Side-chain substitutions in a nanobody directed at a CinA family protein

The target was a CinA family protein from Candidatus Egerieicola, possibly a single domain of it, and the binder was a nanobody (VHH) of 125 residues. All structures and changes in binding described here were computed from predicted interfaces, not measured.

Target sequence: MAWEPIIIIEPEHLGLHQTVMEQLLAQHKTIATGESCTGGSLAAWITTLPGASQVFECGVVTYANRIKTKLLGVKPETLEQHGAVSYDTCAQMALGLEKLSGADCNVAITGIAGPEGGTPEKPVGTVFIGLACEGKVWVEKYQLSPAGQDREQVQALARINALQMVNAYLSGTETSSFVTYREE

Starting nanobody: DVQLVESGGGLVQPGGSLRLSCAASGRTISDYNTGWFRQAPGKEREFVVAILESGFIADAVSLEGRFTISRDNAKNTVYLQINSLRPEDTAVYYCASSEGASYGFIANEKRWDYWGQGTLVTVSS

Backbone model:
């Protein structure tokens, strides 16, 4: 497997938002965020940096399912059949965010931060992170509570893995993970 | 006792077309994801296209839309239509199936639970 999740936070991860912003500036690219379980904390992390307005287009927090549909165009049948924490929901959130924002990088996060809400099929720590660029999408499924990490730790790991995906895209080290996602 | 049986492979000229079939048993294809991968000689298996249980389709970006997936629920069969065939398309083509709820990165072959034995497509003059 070419892609490895970050489940232990190291010092280099704490500056990842600055690394990503520098790459966005250098490439004249923009970023938008569509969050659920992280509650807006990814957008908050990006905007701690002076000059963020040059790269950050918008952040939406689609916490309720109805708002995932209303703001990001997630199909109601996707939410009914697969739930908010699923590949299809995450892909639709990211692509819907791209349509809404017009940004070059569109990051969607949906998951179960806990302590409640897990099932055997989707335990606490199950988080889907999607990146939409140029009408194509890369979705990863993460388990971010393998040793019982708490809600704040899961949310922090989600932010870090999200920006790690953006960094991999911007640096050209990950290009084969994108697919064209469309209706039949 | 899930089984996937590919068929329809063969020898075809460049520019031709071919339709592969994946007949499934032990799973109802409308309840699961079904995908196509291929392995050219000396290469790693690579993702081609998938139809998700949701009905959505994910295509490998590199294949330029020449690969069309469809399904026939009455026959419990998934098809791969390959158009404008090139010598580079020569490979063993595999059908794979996975559960929708457990699905992650769609192009990662390790995320697919069941695999067919493959059908050979040879594109040559």

Residues are numbered sequentially along each chain, without an antibody numbering scheme. In the starting model, the binder's CDR2 lay along the end of the target chain. Binder I57 and D59 formed main-chain hydrogen bonds with target strand residues R182 and T180, and D59 also made a salt bridge to R182. Binder E53 and S54 hydrogen-bonded to the target's helical H82 and D88, respectively, while L52 rested on target Y87.

From CDR3, Y103 and I106 also met target Y87, S102 reached target K141, and F105 lay against target W138, E140 and S177. Framework residues F47 and V61 joined A58 around target V179. Each round altered the best design so far, called the reference, and was judged against it.

Round 1. If F56L in CDR2 and Y103F in CDR3 were made together, binding would probably be severely compromised. In the reference, F56 lay among target K75, Y181, R182 and E183, and Y103 touched target Y87. The variant could not be placed reliably on the target, so its contacts were unknown. Leucine lacks the flat ring that can cover the aliphatic stems of long charged side chains, and phenylalanine lacks tyrosine's hydroxyl. Either loss could have mattered, and the starting design remained the reference.

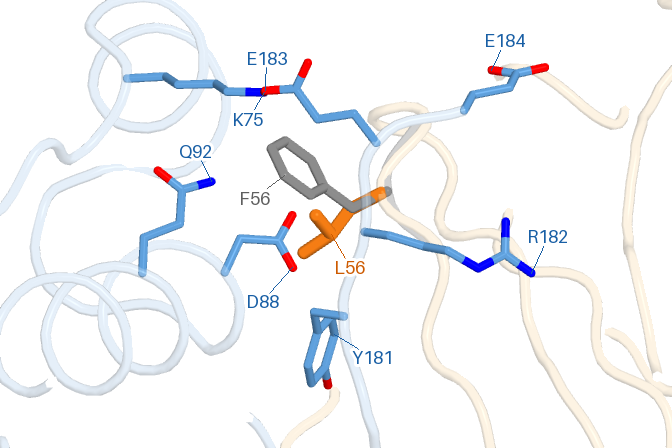
The binder's F56L site near target K75, Y181, R182 and E183, with the old side chain in gray, the new one in orange and target residues in blue. Dashes in these pictures mark polar contacts in a single prediction; the text follows the consensus of the predictions, so the two can differ.

Round 2. Variant I57E, altered in CDR2, behaved in the model as a much weaker binder and was dropped. Besides its main-chain bond, I57 had laid its side chain against target R182 and E184. No dependable arrangement emerged for the variant. Glutamate might in principle have paired with the arginine, but it removed a branched hydrophobic group and brought negative charge close to target E184. Those costs plausibly outweighed any attraction.

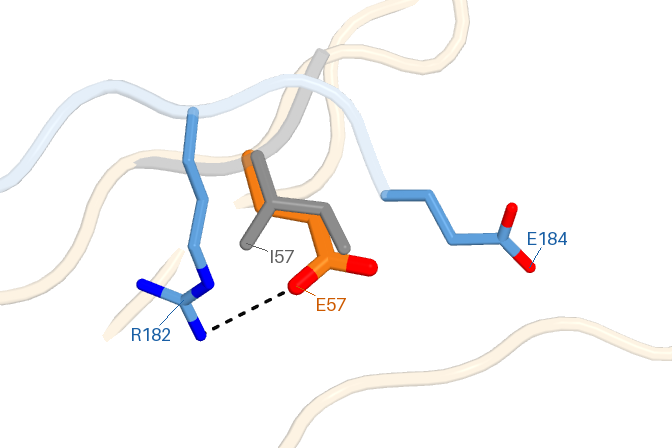
I57E in the binder, beside target R182 and E184.

Round 3. E53P and I57V in CDR2, when compared with the reference, produced far looser predicted binding. E53 had touched and hydrogen-bonded to target H82, and I57 had covered target R182 and E184; where the variant would sit was uncertain. Proline has no polar side chain and restricts the backbone, while valine keeps isoleucine's branching but offers less surface. The loss could not be assigned to either substitution, and neither was kept.

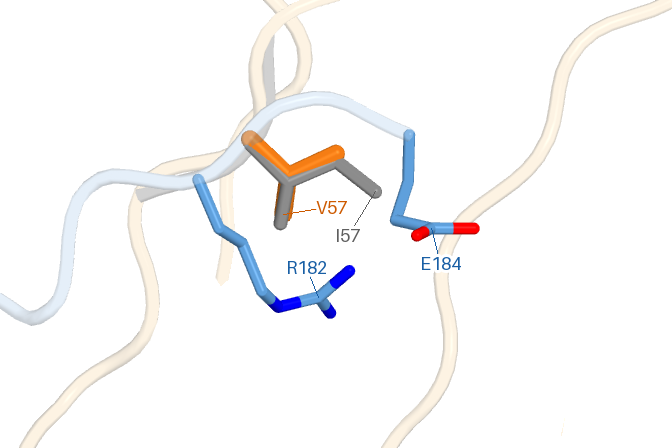
I57V in the binder, with target R182 and E184.

Round 4. Due to N108L and K110R in CDR3, the predicted interaction was undermined, and the pair was discarded. N108 had only grazed target M1, and K110 had no persistent partner on the target. The model nevertheless failed to settle on a position for the variant. The original contacts did not explain this, although exchanging a polar amide for leucine, or lysine for the bulkier arginine, might have altered the loop's shape.

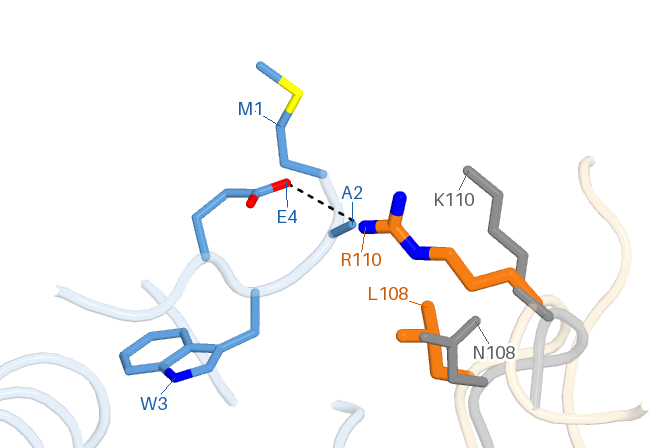
N108L and K110R in the binder, near target M1, A2, W3 and E4.

Round 5. The modelled interaction between the target and the CDR2 variant I57D suffered greatly, leaving the reference unchanged. Isoleucine's contacts with target R182 and E184 gave way to an unresolved binding mode. Aspartate carries glutamate's charge on a shorter side chain and is poorly suited to extended strands. With both acids now tested alone, the likely reading was that this position needed nonpolar bulk and strand geometry more than a counter-charge for the target's arginine.

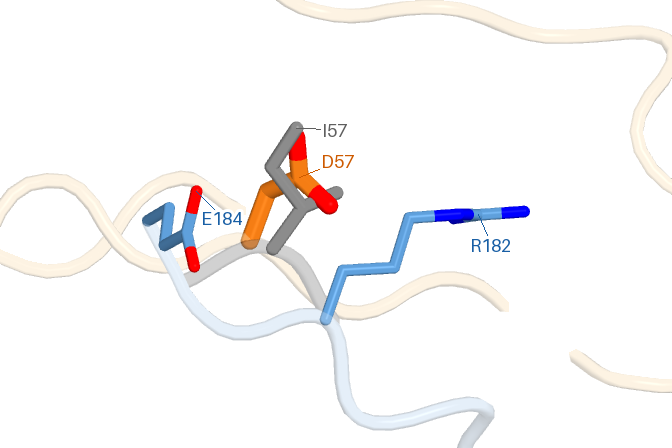
I57D in the binder, next to target R182 and E184.

Round 6. With N33I in CDR1 and A58N in CDR2, the variant's engagement with the target likely intensified, and it became the reference. A58 had touched only target V179. N58 kept that contact and also reached target Y87, lying against it and forming a hydrogen bond, while neighbouring binder D59 gained further hydrogen bonding to target T180. A small amide seemed well suited to bridging a valine and a tyrosine. Position 33 made no lasting target contact before or after, but an indirect contribution from I33 could not be excluded.

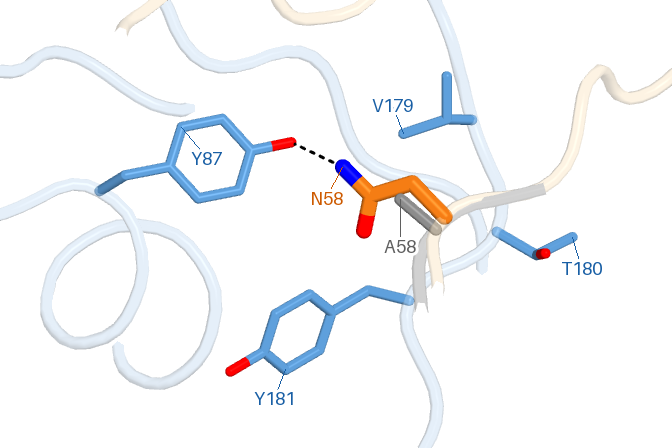
A58N in the binder, among target Y87, V179, T180 and Y181.

Round 7. If E99D and W112Y were introduced together into CDR3, binding would probably be compromised. Neither position held a steady target contact, with either the old or the smaller new side chain. Elsewhere, binder Y103 gained contact with target Y142 and Q143, and I51 with target E184, while binder F105 lost a main-chain hydrogen bond that it made to target V139 in the reference. These shifts suggested an indirect effect on the loop without accounting for the net loss. The pair was not retained.

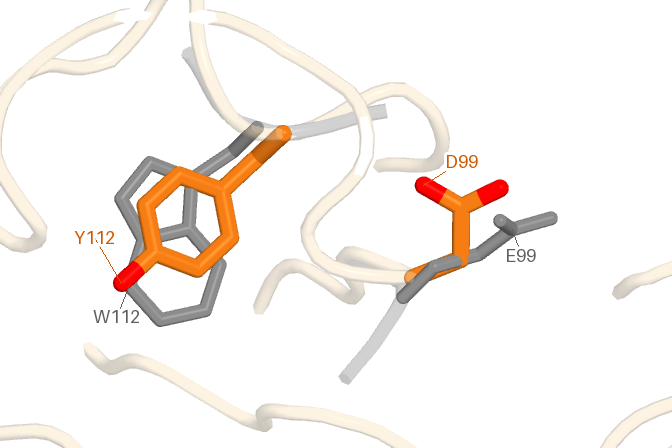
E99D and W112Y in the binder, with no target residue close enough to be drawn.

Round 8. The variant carrying L52P and I57M in CDR2 behaved as a far poorer binder in the prediction and was set aside. L52 had rested on target Y87, and I57 on target R182 and E184, but no trustworthy complex was obtained after the change. Proline would remove both leucine's reach and a backbone NH. Methionine is hydrophobic, yet more flexible than isoleucine and unbranched. Since methionine here and valine earlier each arrived with a proline, tolerance of other hydrophobic residues at position 57 remained an open question.

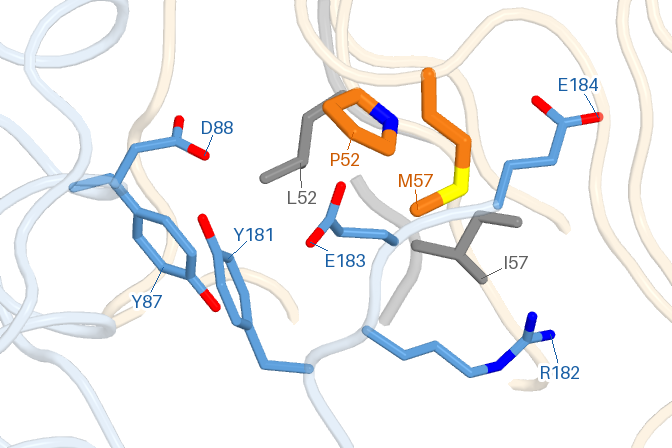
The binder's I57M and L52P, laid onto the earlier design's pose near target Y87, D88, Y181, R182 and E184.

Round 9. S54P in CDR2 and G104T in CDR3 gave much looser computed binding than the reference, and neither was carried forward. S54 had touched target H82 and hydrogen-bonded to target D88, while G104 had brushed target Y87, V139 and K141. The variant's placement was unreliable. Proline could not reproduce serine's bond to the carboxylate, and a branched threonine may have crowded a spot where glycine let the loop approach the target strand. Either effect might have sufficed.

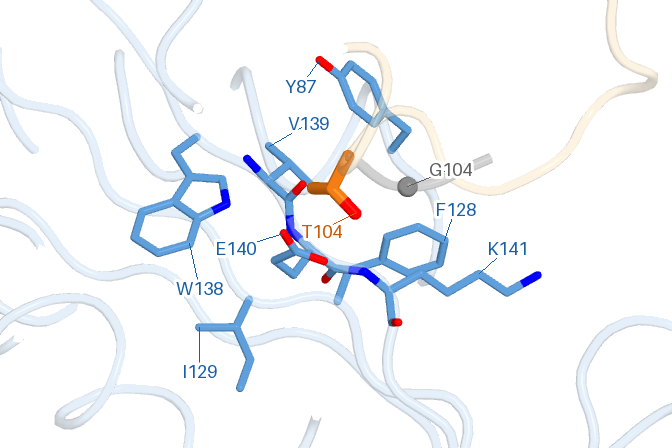
The binder's G104T, laid onto the earlier design's pose near target Y87, V139, E140 and K141.

Round 10. Due to G100P and W112Y in CDR3, the predicted interaction was reinforced, and this variant became the reference. Neither position consistently touched the target before or after. Binder Y103, however, gained contact with target K141, Y142 and Q143, while D59 lost its added bonding to target T180 and F105 lost its main-chain bond to target V139. Replacing flexible glycine with proline may have steadied the loop in a useful shape. That remained an inference, because W112Y came with it and similar contact shifts had accompanied the loss in round 7.

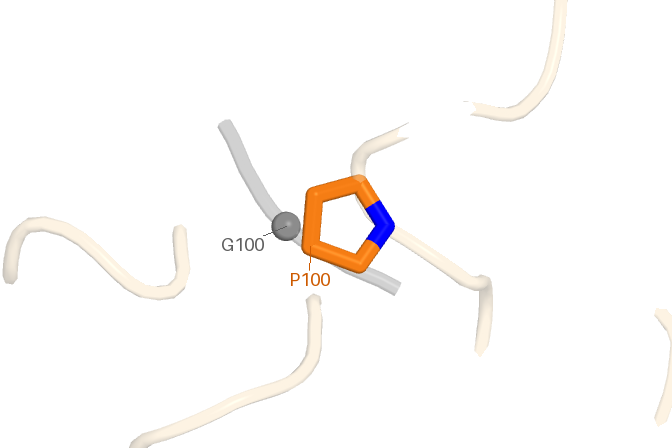
G100P in the binder, with no target residue near enough to be shown.

Round 11. The computed interaction between the target and the variant bearing L52I in CDR2 and Y103Q in CDR3 suffered heavily, so the reference stood. L52 had met target Y87, and the Y103 ring had lain along target K141, Y142 and Q143. The new contacts could not be established with confidence. Isoleucine moves the branch point closer to the backbone, which may have spoiled the fit to the target's tyrosine. Glutamine can still hydrogen-bond but cannot offer an aromatic face. The two effects were not separated.

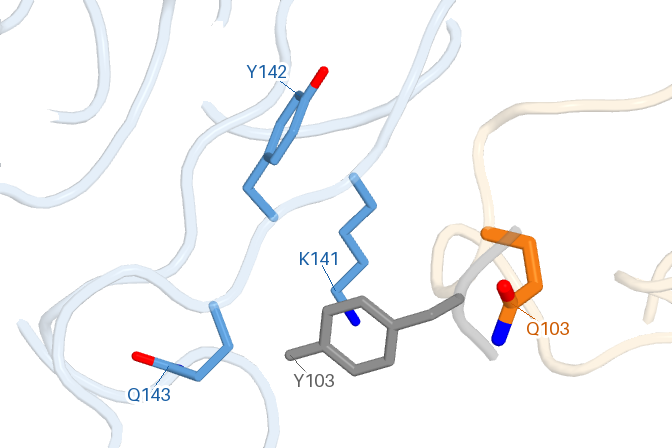
Y103Q in the binder, facing target K141, Y142 and Q143.

Round 12. With E99D alone in CDR3, engagement with the target likely intensified, and the variant was adopted as the reference. Neither glutamate nor aspartate had a stable target partner, so direct contacts offered no explanation. The comparison with round 7 was instructive: E99D and W112Y had been unfavourable together with glycine at position 100, yet the design containing both was favoured with proline there. The value of the shorter acid apparently depended on the surrounding loop.

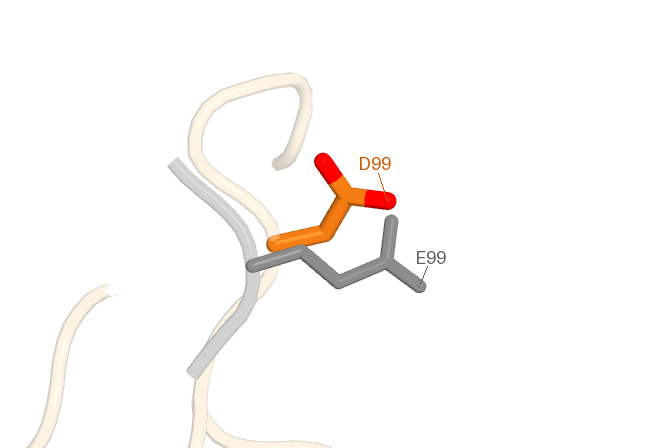
E99D in the binder, with no target residue within drawing range.

Round 13. If S54Y and G55Y were made in CDR2, binding would probably be greatly weakened. Y54 still touched target H82 but lost serine's hydrogen bond to target D88. Whereas G55 had only skimmed target E184, Y55 lay against target E183 and E184 and formed a main-chain bond with the latter.
The binder also shifted: Y103 gained a hydrogen bond to target T126 and F105 met target W3 and E4, but F47 left target V179 and F56 left target K75 and R182. The large rings apparently won new contacts by displacing established ones, and they were not kept.

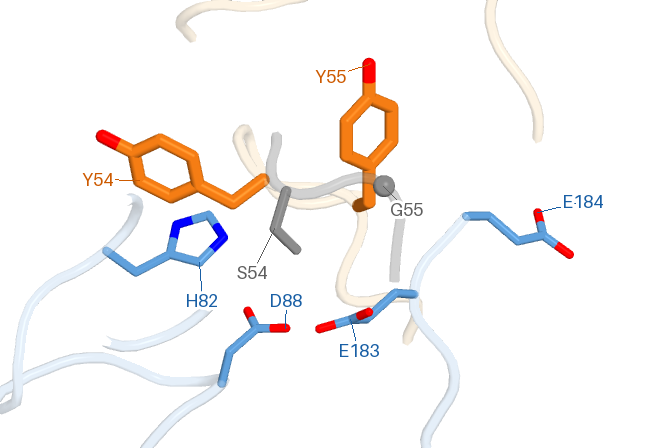
G55Y and S54Y in the binder, near target H82, D88, E183 and E184.

Round 14. Variant F56N with D59V, both in CDR2, behaved in the model as a severely compromised binder and was rejected. Where F56 had spanned target K75, Y181, R182 and E183, N56 retained only Y181. V59 made no steady contact, losing both the salt bridge to target R182 and the main-chain bond to target T180. A new hydrogen bond from binder Y103 to target T126 did not compensate. The pair had stripped both nonpolar cover and a complementary charge from the target's arginine, a plausible cause of the decline.

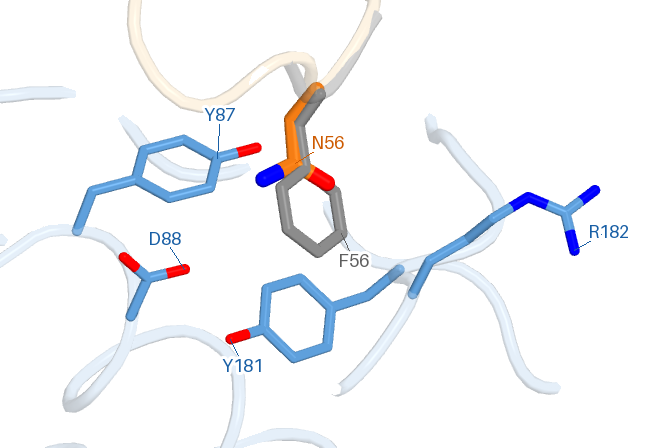
The binder's F56N, with the old binder laid onto the new pose near target Y87, D88, Y181 and R182.

Round 15. Y103R in CDR3, when compared with the reference, produced far looser predicted binding and was not adopted. Y103 had covered target K141, Y142 and Q143 and hydrogen-bonded to Q143, whereas the arginine variant found no well-defined position. Arginine would replace a rigid ring with a flexible cation beside the target's lysine. This substitution, made alone, pointed to a preference for tyrosine, consistent with the losses seen when phenylalanine and glutamine were tried in pairs.

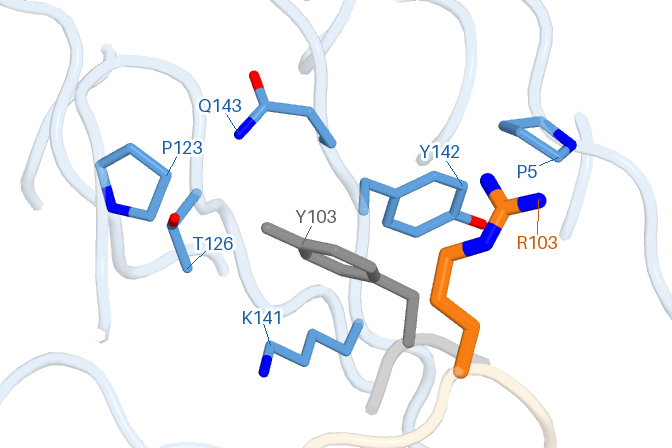
Y103R in the binder, near target T126, K141, Y142 and Q143.

The best design was that of round 12, carrying N33I, A58N, E99D, G100P and W112Y. It was predicted to bind far better than the start, with a confidently modelled interface.

Final nanobody: DVQLVESGGGLVQPGGSLRLSCAASGRTISDYITGWFRQAPGKEREFVVAILESGFINDAVSLEGRFTISRDNAKNTVYLQINSLRPEDTAVYYCASSDPASYGFIANEKRYDYWGQGTLVTVSS

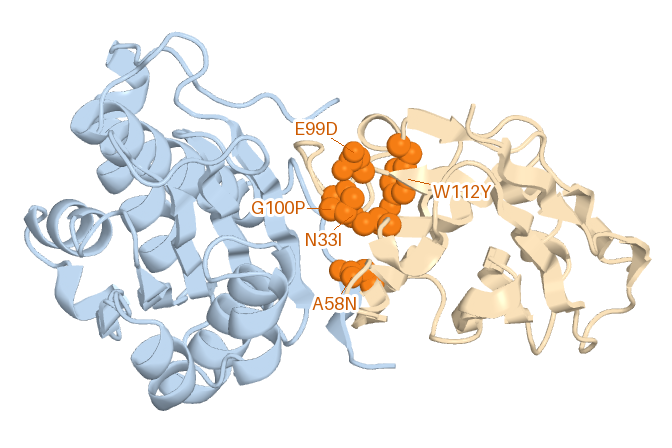
The whole final complex, with the target in pale blue, the binder in pale orange and the side chains that differ from the start as orange spheres.

Taken together, the predictions favoured a binder that paired with two strand segments of the target and enclosed the helical Y87. Along target V179 to E184, they favoured an aromatic ring at binder position 56, isoleucine at 57 and aspartate at 59, with main-chain bonds to target T180 and R182 and a salt bridge to the latter. Binder F47 and V61 supplied nonpolar cover for target V179. Target Y87 was served by hydrophobic L52 and I106 and by the amide of N58, while the small hydroxyl side chain of S54 suited target D88.

Along target W138 to Q143, the favoured arrangement used the binder's aromatic Y103 and F105. In the final model, P100, A101 and G104 also formed hydrogen bonds involving the backbone with target K141. Proline at 100, together with D99 and Y112, probably helped chiefly by shaping CDR3.

The clearest features to avoid, each tested alone, were an acid at binder position 57 and arginine at 103. Paired substitutions also argued, less specifically, against prolines at 52 to 54, large rings at 54 and 55, a branched residue at 104, and loss of the ring at 56 or the acid at 59.